The site on this target, an ArnR1-like winged helix-turn-helix domain-containing protein from Nitrososphaerota, poses a problem of mixed chemistry. Its helices set nonpolar side chains among charged ones, so a binder must bury the former without stranding the latter away from water.

Target sequence: MKYRSRSEIVRSILEAANAGQGASRTRLMYKSYLAYNQLKEYLGTLQENGLIDYEVGMRCYRITEKGIRLLELQNKMEEIAPINYVNKNS

Starting nanobody (VHH): QLQLVESGGGLVQAGGSMRLSCAASGFTLIFRVGWHRQAPGKQRELVAKIYLGWTYYDDSVKGRFTISRDNTKNTVYLQMNSLKVEDTAVYYCAAFDLKDPSLPAYWGQGTQVTVSS

Computed backbone of the complex, before any changes:
């Protein structure tokens, strides 16, 4: 049984990575409520899409400019056209 | 200008396979794409969707259809196997773009899939 969408989880990760100097893996687990193996999957997908970068010297993940754009669009998209009912409004 | 173009439709016998393509031009990143279909006299329904790399399927096609994405070409595919006559419909892709937050989603013109027995 699922209680959060993929987009909600992505949003939590990107928001956490958008703070200050970025977020450690442990902080991302805390902020997203994900176990390590789950978070590892999301981080791989987000990095592949250019939404998040790993800063080796800082040992943290930072949101990219694309990631910030995604956050802004997701809030707008969730308000107007929920993903599960596209054929009704668009 | 943003544009989605579906291709790959046609006539196929039941039990056969077919692959549809949705090519996006002018998009920065197609992070959320859905394949929809509309049979004669019915409402358009969601068949499959992909969000970044995660996929979701309607129960009627689960196990038979596979949605995938080619990041290098801004193209999304729908591989349809074990086709049934009930899969006959016009198939449309719909997508959002990061650069242009216009809503509703962008839609293609559709491609006809006809499954004969």
């Amino acid at each position: 049984m699922k209680y959060r969408s993929r987009s909600e989880i992505v949003r939590s990760i990107l928001e956490a990575a958008n703070a200050g100097q970025g977020a450690s893996r442990t902080r991302l687990m805390y902020k997203s409520y994900l176990a390590y193996n789950q978070l590892k999957e999301y981080l791989g997908t987000l990095q592949e899409n250019g939404l998040i970068d790993y800063e080796v010297g800082m040992r943290c993940y930072r949101i990219t400019e694309k990631g910030i754009r995604l956050l802004e669009l997701q809030n707008k998209m969730e308000e107007i056209a929920p993903i599960n009912y596209v054929n009704k409004n668009s | 200008q943003l544009q989605l173009v579906e291709s790959g439709g046609g006539l196929v016998q039941a039990g056969g396979s077919m692959r549809l393509s949705c090519a996006a031009s002018g998009f920065t990143l197609i992070f959320r794409v859905g394949w929809h279909r509309q049979a004669p006299g019915k409402q358009r329904e969601l068949v499959a969707k992909i969000y970044l790399g995660w996929t979701y399927y309607d129960d009627s096609v689960k196990g038979r259809f596979t949605i995938s994405r080619d990041n290098t070409k801004n193209t999304v595919y729908l591989q349809m196997n074990s086709l049934k006559v009930e899969d006959t419909a016009v198939y449309y892709c719909a997508a959002f773009d990061l650069k242009d937050p216009s809503l509703p989603a962008y839609w293609g013109q559709g491609t006809q899939v006809t499954v004969s027995s």

All structures and effects on binding are computational predictions, not measurements. Numbering is sequential along each chain and follows no antibody scheme. Residues are the binder's unless assigned to the target, and the parent sequence is the best design so far.

## Design 1

With methionine in place of Tyr51, engagement is predicted to be impaired. In the parent sequence, this CDR2 tyrosine lies against target Arg6, Ser7 and Val10 and hydrogen-bonds to target Gln74. Methionine lacks both ring and hydroxyl, a plausible cause, although the variant cannot be placed reliably.

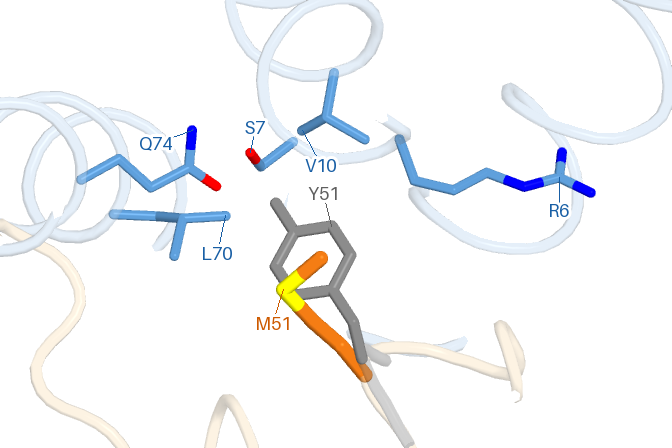
Methionine (orange) in place of Tyr51 (gray), overlaid on the parent pose, with target Arg6, Ser7, Val10 and Gln74 (blue). The close-ups each come from a single predicted structure, whose polar contacts are dashed; the text goes by what most predictions agree on, which may be fewer bonds.

## Design 2

Valine in place of Phe31 and arginine in place of Trp54 together underperform the parent sequence in prediction. Phe31 (CDR1) covers target Leu70 and Leu73, while Trp54 (CDR2) meets target Arg6, Val10, Tyr42 and Thr45 and hydrogen-bonds to target Glu41. The variant's pose is uncertain, and neither mutation can be singled out.

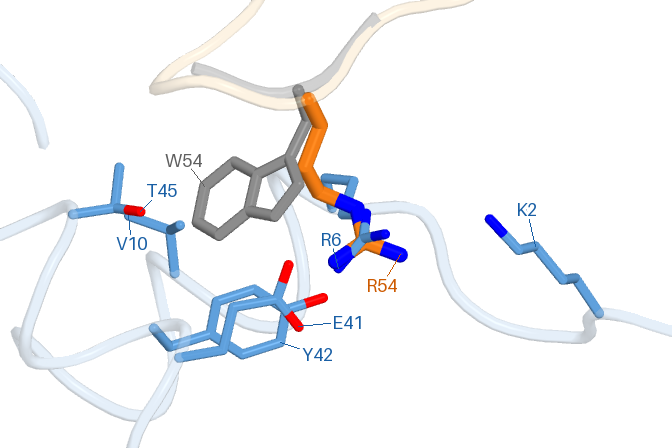
Arginine in place of Trp54, overlaid on the parent pose, with target Arg6, Glu41 and Tyr42.

## Design 3

The computed outcome of tryptophan in place of Leu52 and isoleucine in place of Pro104 is a less stable complex. Leu52 (CDR2) rests against target Asn49 and Leu51, whereas Pro104 (CDR3) has no steady contact. Tryptophan may be too bulky here, but no dependable pose confirms this.

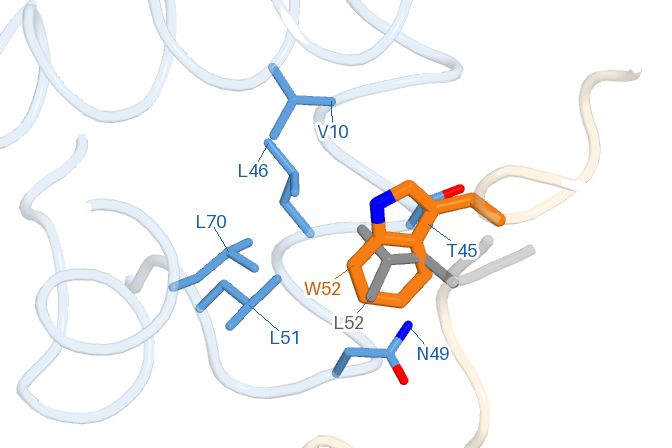
Tryptophan in place of Leu52, with target Val10, Asn49 and Leu51.

## Design 4

With aspartate in place of both Thr28 and Tyr56, and histidine in place of Ala105, predicted binding is stronger. None of these positions previously holds a steady contact, and only Asp28 (CDR1) now grazes the target, at Lys66. The pose shifts, bringing Phe96 onto target Leu73. Credit cannot be divided, and all three mutations are carried forward.

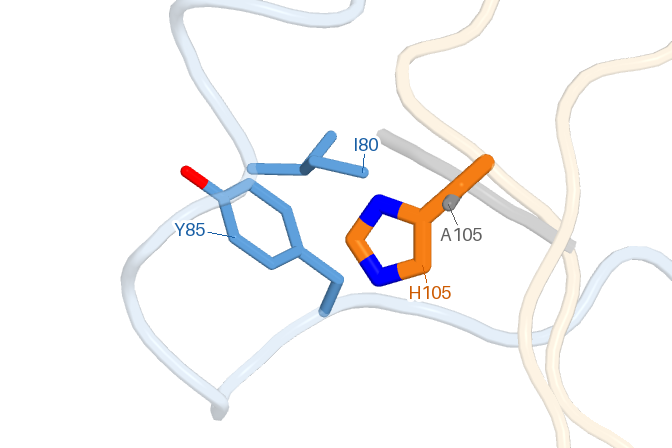
Histidine in place of Ala105, with the parent overlaid on the new pose, near target Ile80 and Tyr85.

## Design 5

Alanine in place of Phe96 is expected to loosen binding. This CDR3 ring lies on target Leu73 and Met77, and alanine reaches neither. The binder shifts, and Arg32 loses its packing against target Met77. Reduced nonpolar burial is the likely cost.

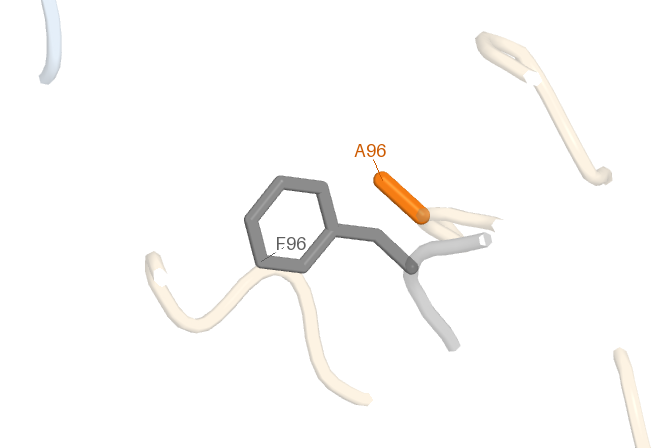
Alanine in place of Phe96, with the parent overlaid on the new pose and no target residue near enough to draw.

## Design 6

If the binder takes aspartate in place of Leu29 and valine in place of Phe31, modelled engagement is enhanced. Position 29 in CDR1, previously without a steady partner, forms a salt bridge with target Lys66 in a shifted pose. Phe31 spans target Leu51, Leu70 and Leu73, of which valine keeps only Leu70. Charge pairing or easier seating could contribute, and both mutations are kept.

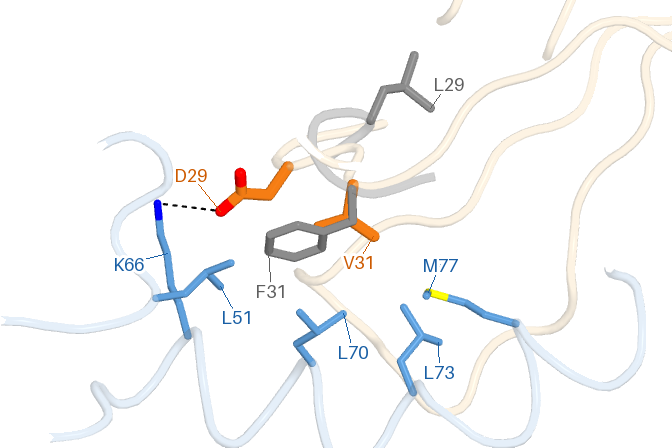
Aspartate in place of Leu29 and valine in place of Phe31, with target Lys66, Leu70 and Leu73.

## Design 7

Tyrosine in place of Arg32, phenylalanine in place of Trp54 and tyrosine in place of Asp56 are predicted to underperform the parent sequence. Tyr32 settles on target Met77 and Ala81, which arginine only skims, and position 56 stays unengaged. Phe54 lacks tryptophan's contact with target Val10 and hydrogen bond to target Glu41, while Tyr51 leaves target Arg6. These losses may outweigh the gains.

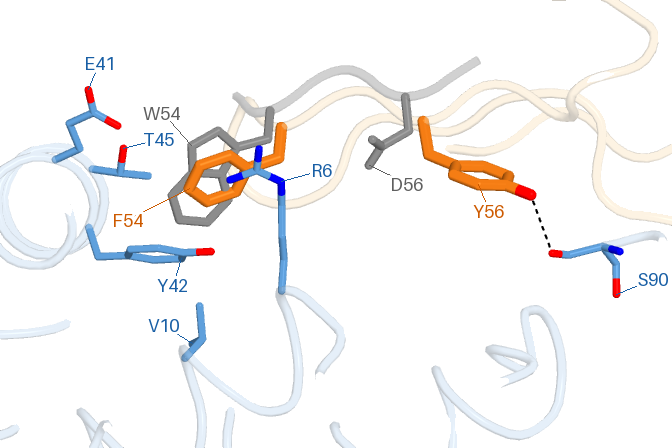
Phenylalanine in place of Trp54 and tyrosine in place of Asp56, with target Val10, Glu41 and Tyr42.

## Design 8

Aspartate in place of Pro101 and phenylalanine in place of His105 destabilize the modelled complex. Pro101 (CDR3) contacts target Glu72 and Leu73 and makes a backbone hydrogen bond to target Lys76; aspartate merely brushes target Arg69 and Leu73. As the pose shifts, position 105 trades target Ile80 for Tyr85. Losing proline's rigid, nonpolar ring may be responsible.

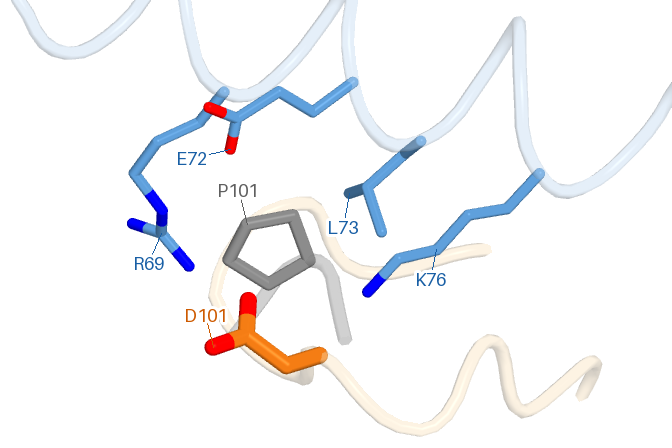
Aspartate in place of Pro101, with target Arg69, Glu72, Leu73 and Lys76.

## Design 9

With tyrosine in place of both Arg32 and Asp56, the nanobody is predicted to bind more strongly. Tyr32 (CDR1) replaces glancing contacts with packing against target Met77, Ile80 and Ala81, and Tyr56 reaches target Lys88. Framework His36 and Trp107 also close on target Ile80. Both mutations are carried forward. Design 7 differs only by Phe54, which isolates the loss of tryptophan as its liability.

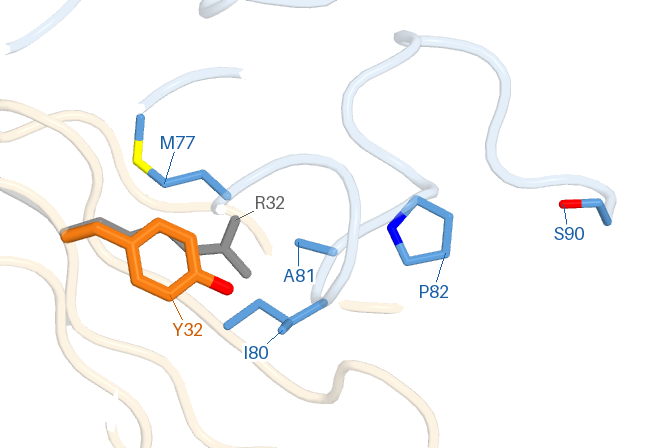
Tyrosine in place of Arg32, with target Met77, Ile80 and Ala81.

## Design 10

Isoleucine in place of Asp97 and leucine in place of Pro104 are expected to leave binding less tight. Neither CDR3 position changes its contacts: 97 still grazes target Leu73 and 104 remains unengaged. However, Tyr32 loses target Ile80 and Pro101 loses target Leu73, suggesting an indirect effect through loop shape.

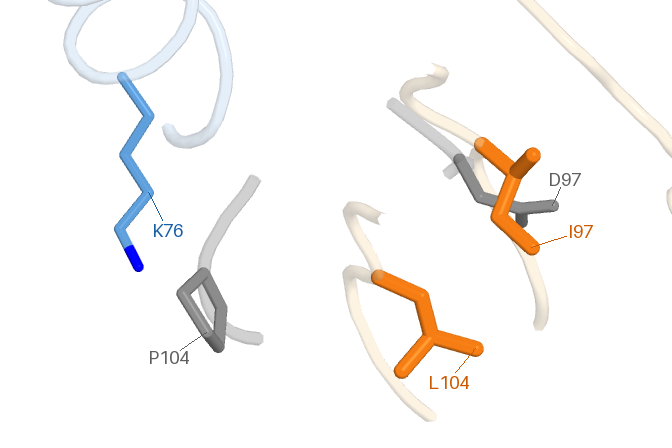
Isoleucine in place of Asp97 and leucine in place of Pro104, with target Lys76.

## Design 11

If valine stands in place of Leu52, computed engagement is impaired. Valine retains the contacts with target Asn49 and Leu51, but Trp54 loses its hydrogen bond to target Glu41 and His36 leaves target Ile80. The shorter, β-branched side chain may seat CDR2 differently.

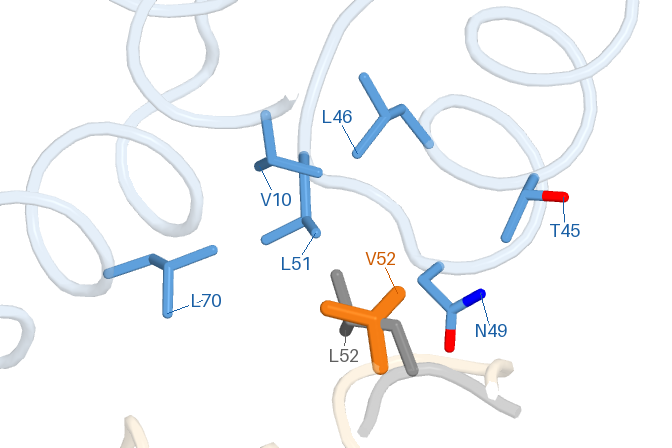
Valine in place of Leu52, with target Val10, Asn49 and Leu51.

## Design 12

Proline in place of Tyr56, tryptophan in place of Lys99 and isoleucine in place of Pro101 fall below the parent sequence in prediction. Trp99 covers target Glu65, Lys66 and Arg69, whereas lysine only skims the last. Yet position 56 loses target Lys88, and position 101 loses target Leu73 and the backbone bond to target Lys76. The added packing apparently fails to compensate.

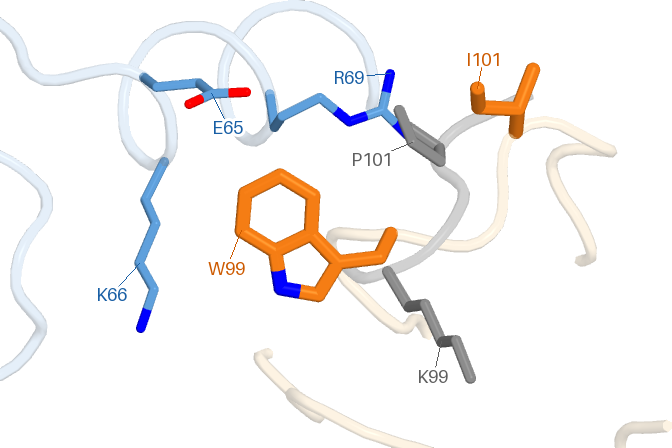
Tryptophan in place of Lys99 and isoleucine in place of Pro101, with the parent overlaid on the new pose, near target Glu65, Lys66 and Arg69.

## Design 13

The predicted outcome of threonine in place of Tyr51 and valine in place of Leu103 is a greatly destabilized complex. Tyr51 contacts target Arg6, Ser7, Gln74 and Met77, and Leu103 (CDR3) makes a backbone hydrogen bond to target Lys76. No reliable pose emerges, although design 1 makes the missing tyrosine the likelier cause.

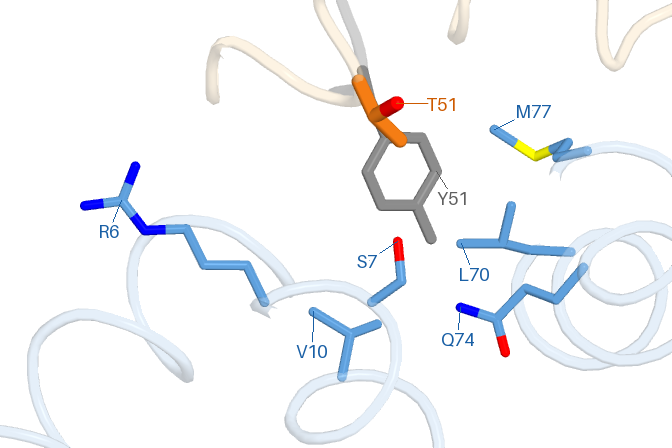
Threonine in place of Tyr51, with target Arg6, Ser7, Gln74 and Met77.

## Design 14

With alanine in place of His105, modelled binding is stronger. Neither residue touches the target steadily from this CDR3 position, but Leu52 gains target Val10 and Pro101 gains target Glu72. The benefit appears indirect, and this return to the starting residue is kept.

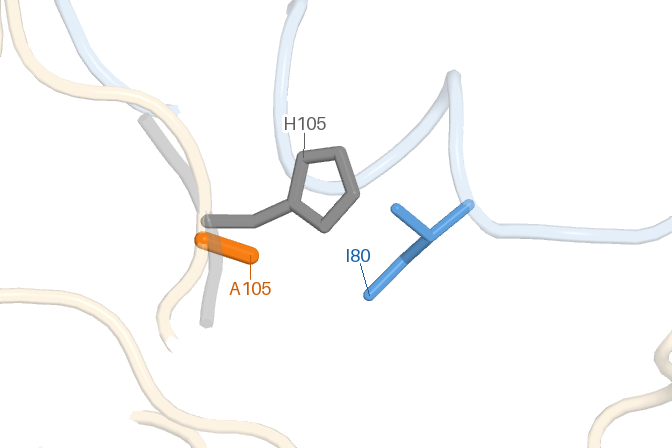
Alanine in place of His105, with target Ile80.

## Design 15

Tryptophan in place of Tyr51 and arginine in place of Ser102 are expected to weaken binding. Trp51 keeps tyrosine's packing and adds target Val10, which Leu52 loses, but it lacks the hydrogen bond to target Gln74. Arg102 (CDR3) turns a faint contact with target Lys76 into a backbone hydrogen bond. Aromatic bulk alone thus seems insufficient at position 51.

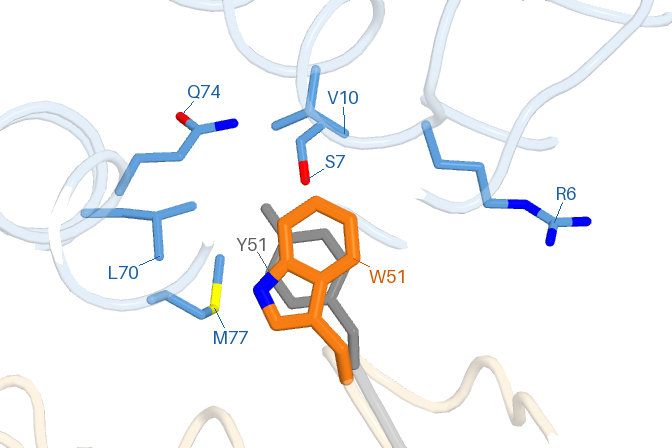
Tryptophan in place of Tyr51, with target Arg6, Val10 and Gln74.

## Design 16

If the binder takes leucine in place of Asp29 and alanine in place of Phe96, predicted engagement is severely impaired. The salt bridge to target Lys66 disappears, and Phe96's packing across target Leu73, Lys76, Met77 and Ile80 shrinks to a light touch on the first. In the shifted pose, Tyr32, His36 and Tyr51 also lose contacts, suggesting that Phe96 supports the surrounding interface.

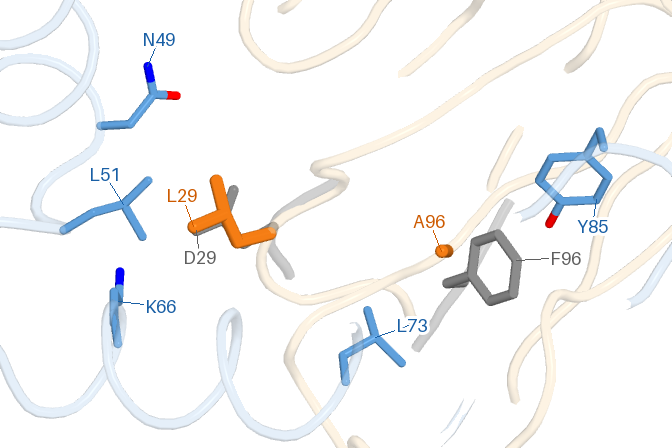
Leucine in place of Asp29 and alanine in place of Phe96, with the parent overlaid on the new pose, near target Asn49, Lys66 and Leu73.

## Design 17

Serine in place of Asp29 and glutamate in place of Leu103 roughly match the parent sequence in prediction. Ser29 gives up the salt bridge and only grazes target Lys66, while Glu103, like leucine, skims target Leu73 and Lys76. Either the bridge is dispensable or glutamate offsets its loss. Neither mutation is adopted.

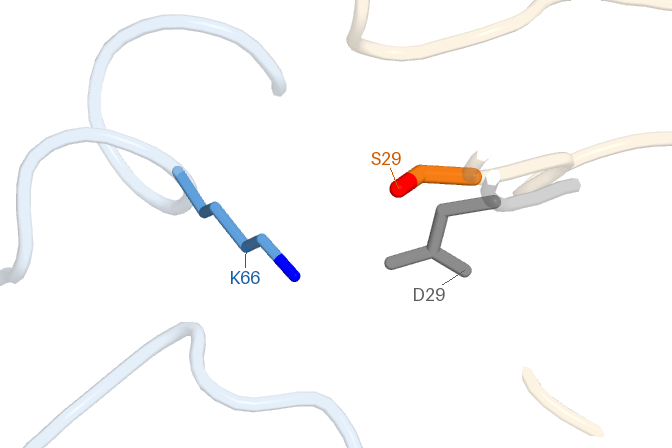
Serine in place of Asp29, with target Lys66.

## Design 18

Leucine in place of Tyr51 and serine in place of Lys99 strongly destabilize the computed complex. Leu51 keeps only target Ser7, abandoning target Arg6, Gln74 and Met77, and Leu52 leaves target Val10. Position 99 forfeits just a marginal contact with target Arg69, so position 51 probably dominates.

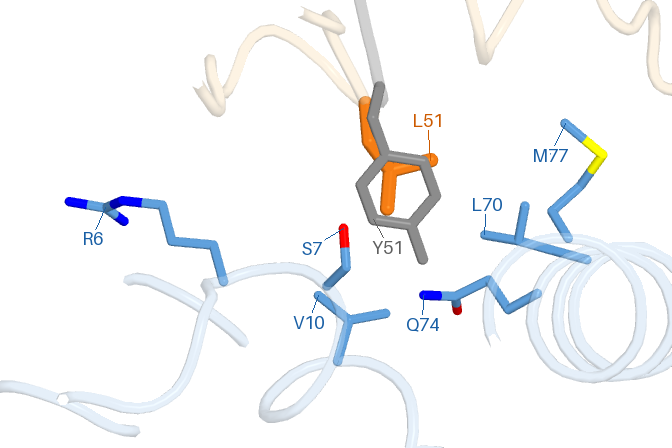
Leucine in place of Tyr51, with target Arg6, Ser7, Gln74 and Met77.

## Design 19

With tyrosine in place of Asp29, predicted binding is weaker. Tyrosine still lies against target Lys66 but cannot form the salt bridge, and Leu98 loses its backbone hydrogen bond to target Arg69. Because serine is tolerated in design 17, bulk may matter as much as lost charge.

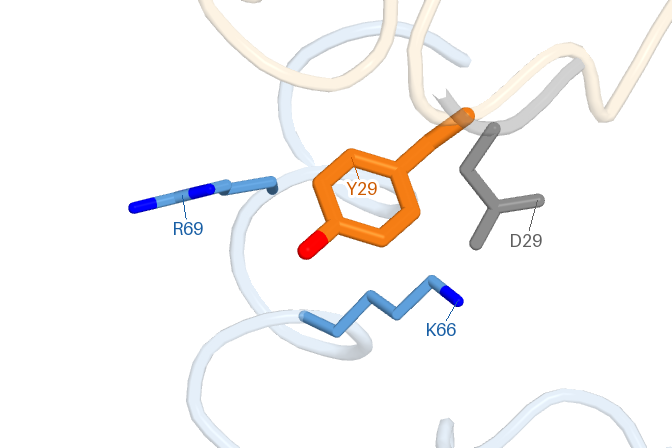
Tyrosine in place of Asp29, with target Lys66 and Arg69.

## Overall ranking

Design 14 ranks best, far above the start in prediction. It carries aspartate in place of both Thr28 and Leu29, valine in place of Phe31 and tyrosine in place of Arg32, and its interface is modelled with confidence.

Final sequence: QLQLVESGGGLVQAGGSMRLSCAASGFDDIVYVGWHRQAPGKQRELVAKIYLGWTYYDDSVKGRFTISRDNTKNTVYLQMNSLKVEDTAVYYCAAFDLKDPSLPAYWGQGTQVTVSS

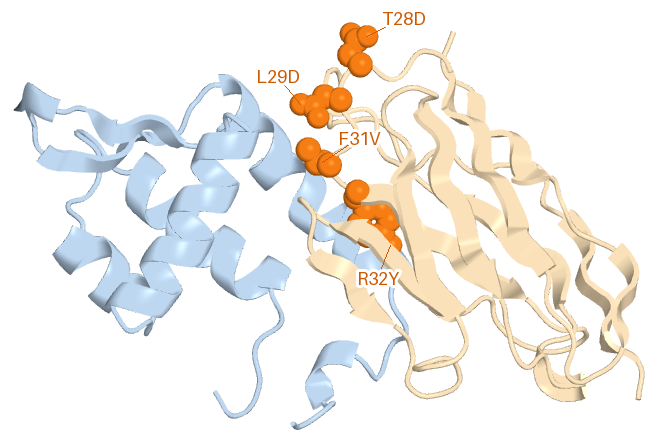
The final complex, with the target pale blue, the binder pale orange and side chains that differ from the start as orange spheres.

The predictions favor three aromatic anchors: Tyr51, packing against target Arg6, Ser7 and Met77 while hydrogen-bonding to target Gln74; Trp54, spanning target Arg6, Val10, Tyr42 and Thr45; and Phe96, covering target Leu73, Lys76, Met77 and Ile80. Tyr32, His36 and Trp107 extend the cover around target Ile80. Leucine suits position 52, Val31 and Leu98 meet target Leu70, and Leu98 and Pro101 add backbone hydrogen bonds to target Arg69 and Lys76, respectively. Opposite target Lys66, a small polar residue such as aspartate is favored at position 29.

The predictions argue against replacing any anchor, shortening Leu52, or adding bulk at 29 or 105. Replacing Pro101 or Pro104 also looks unfavorable, although that evidence comes only from combined mutations.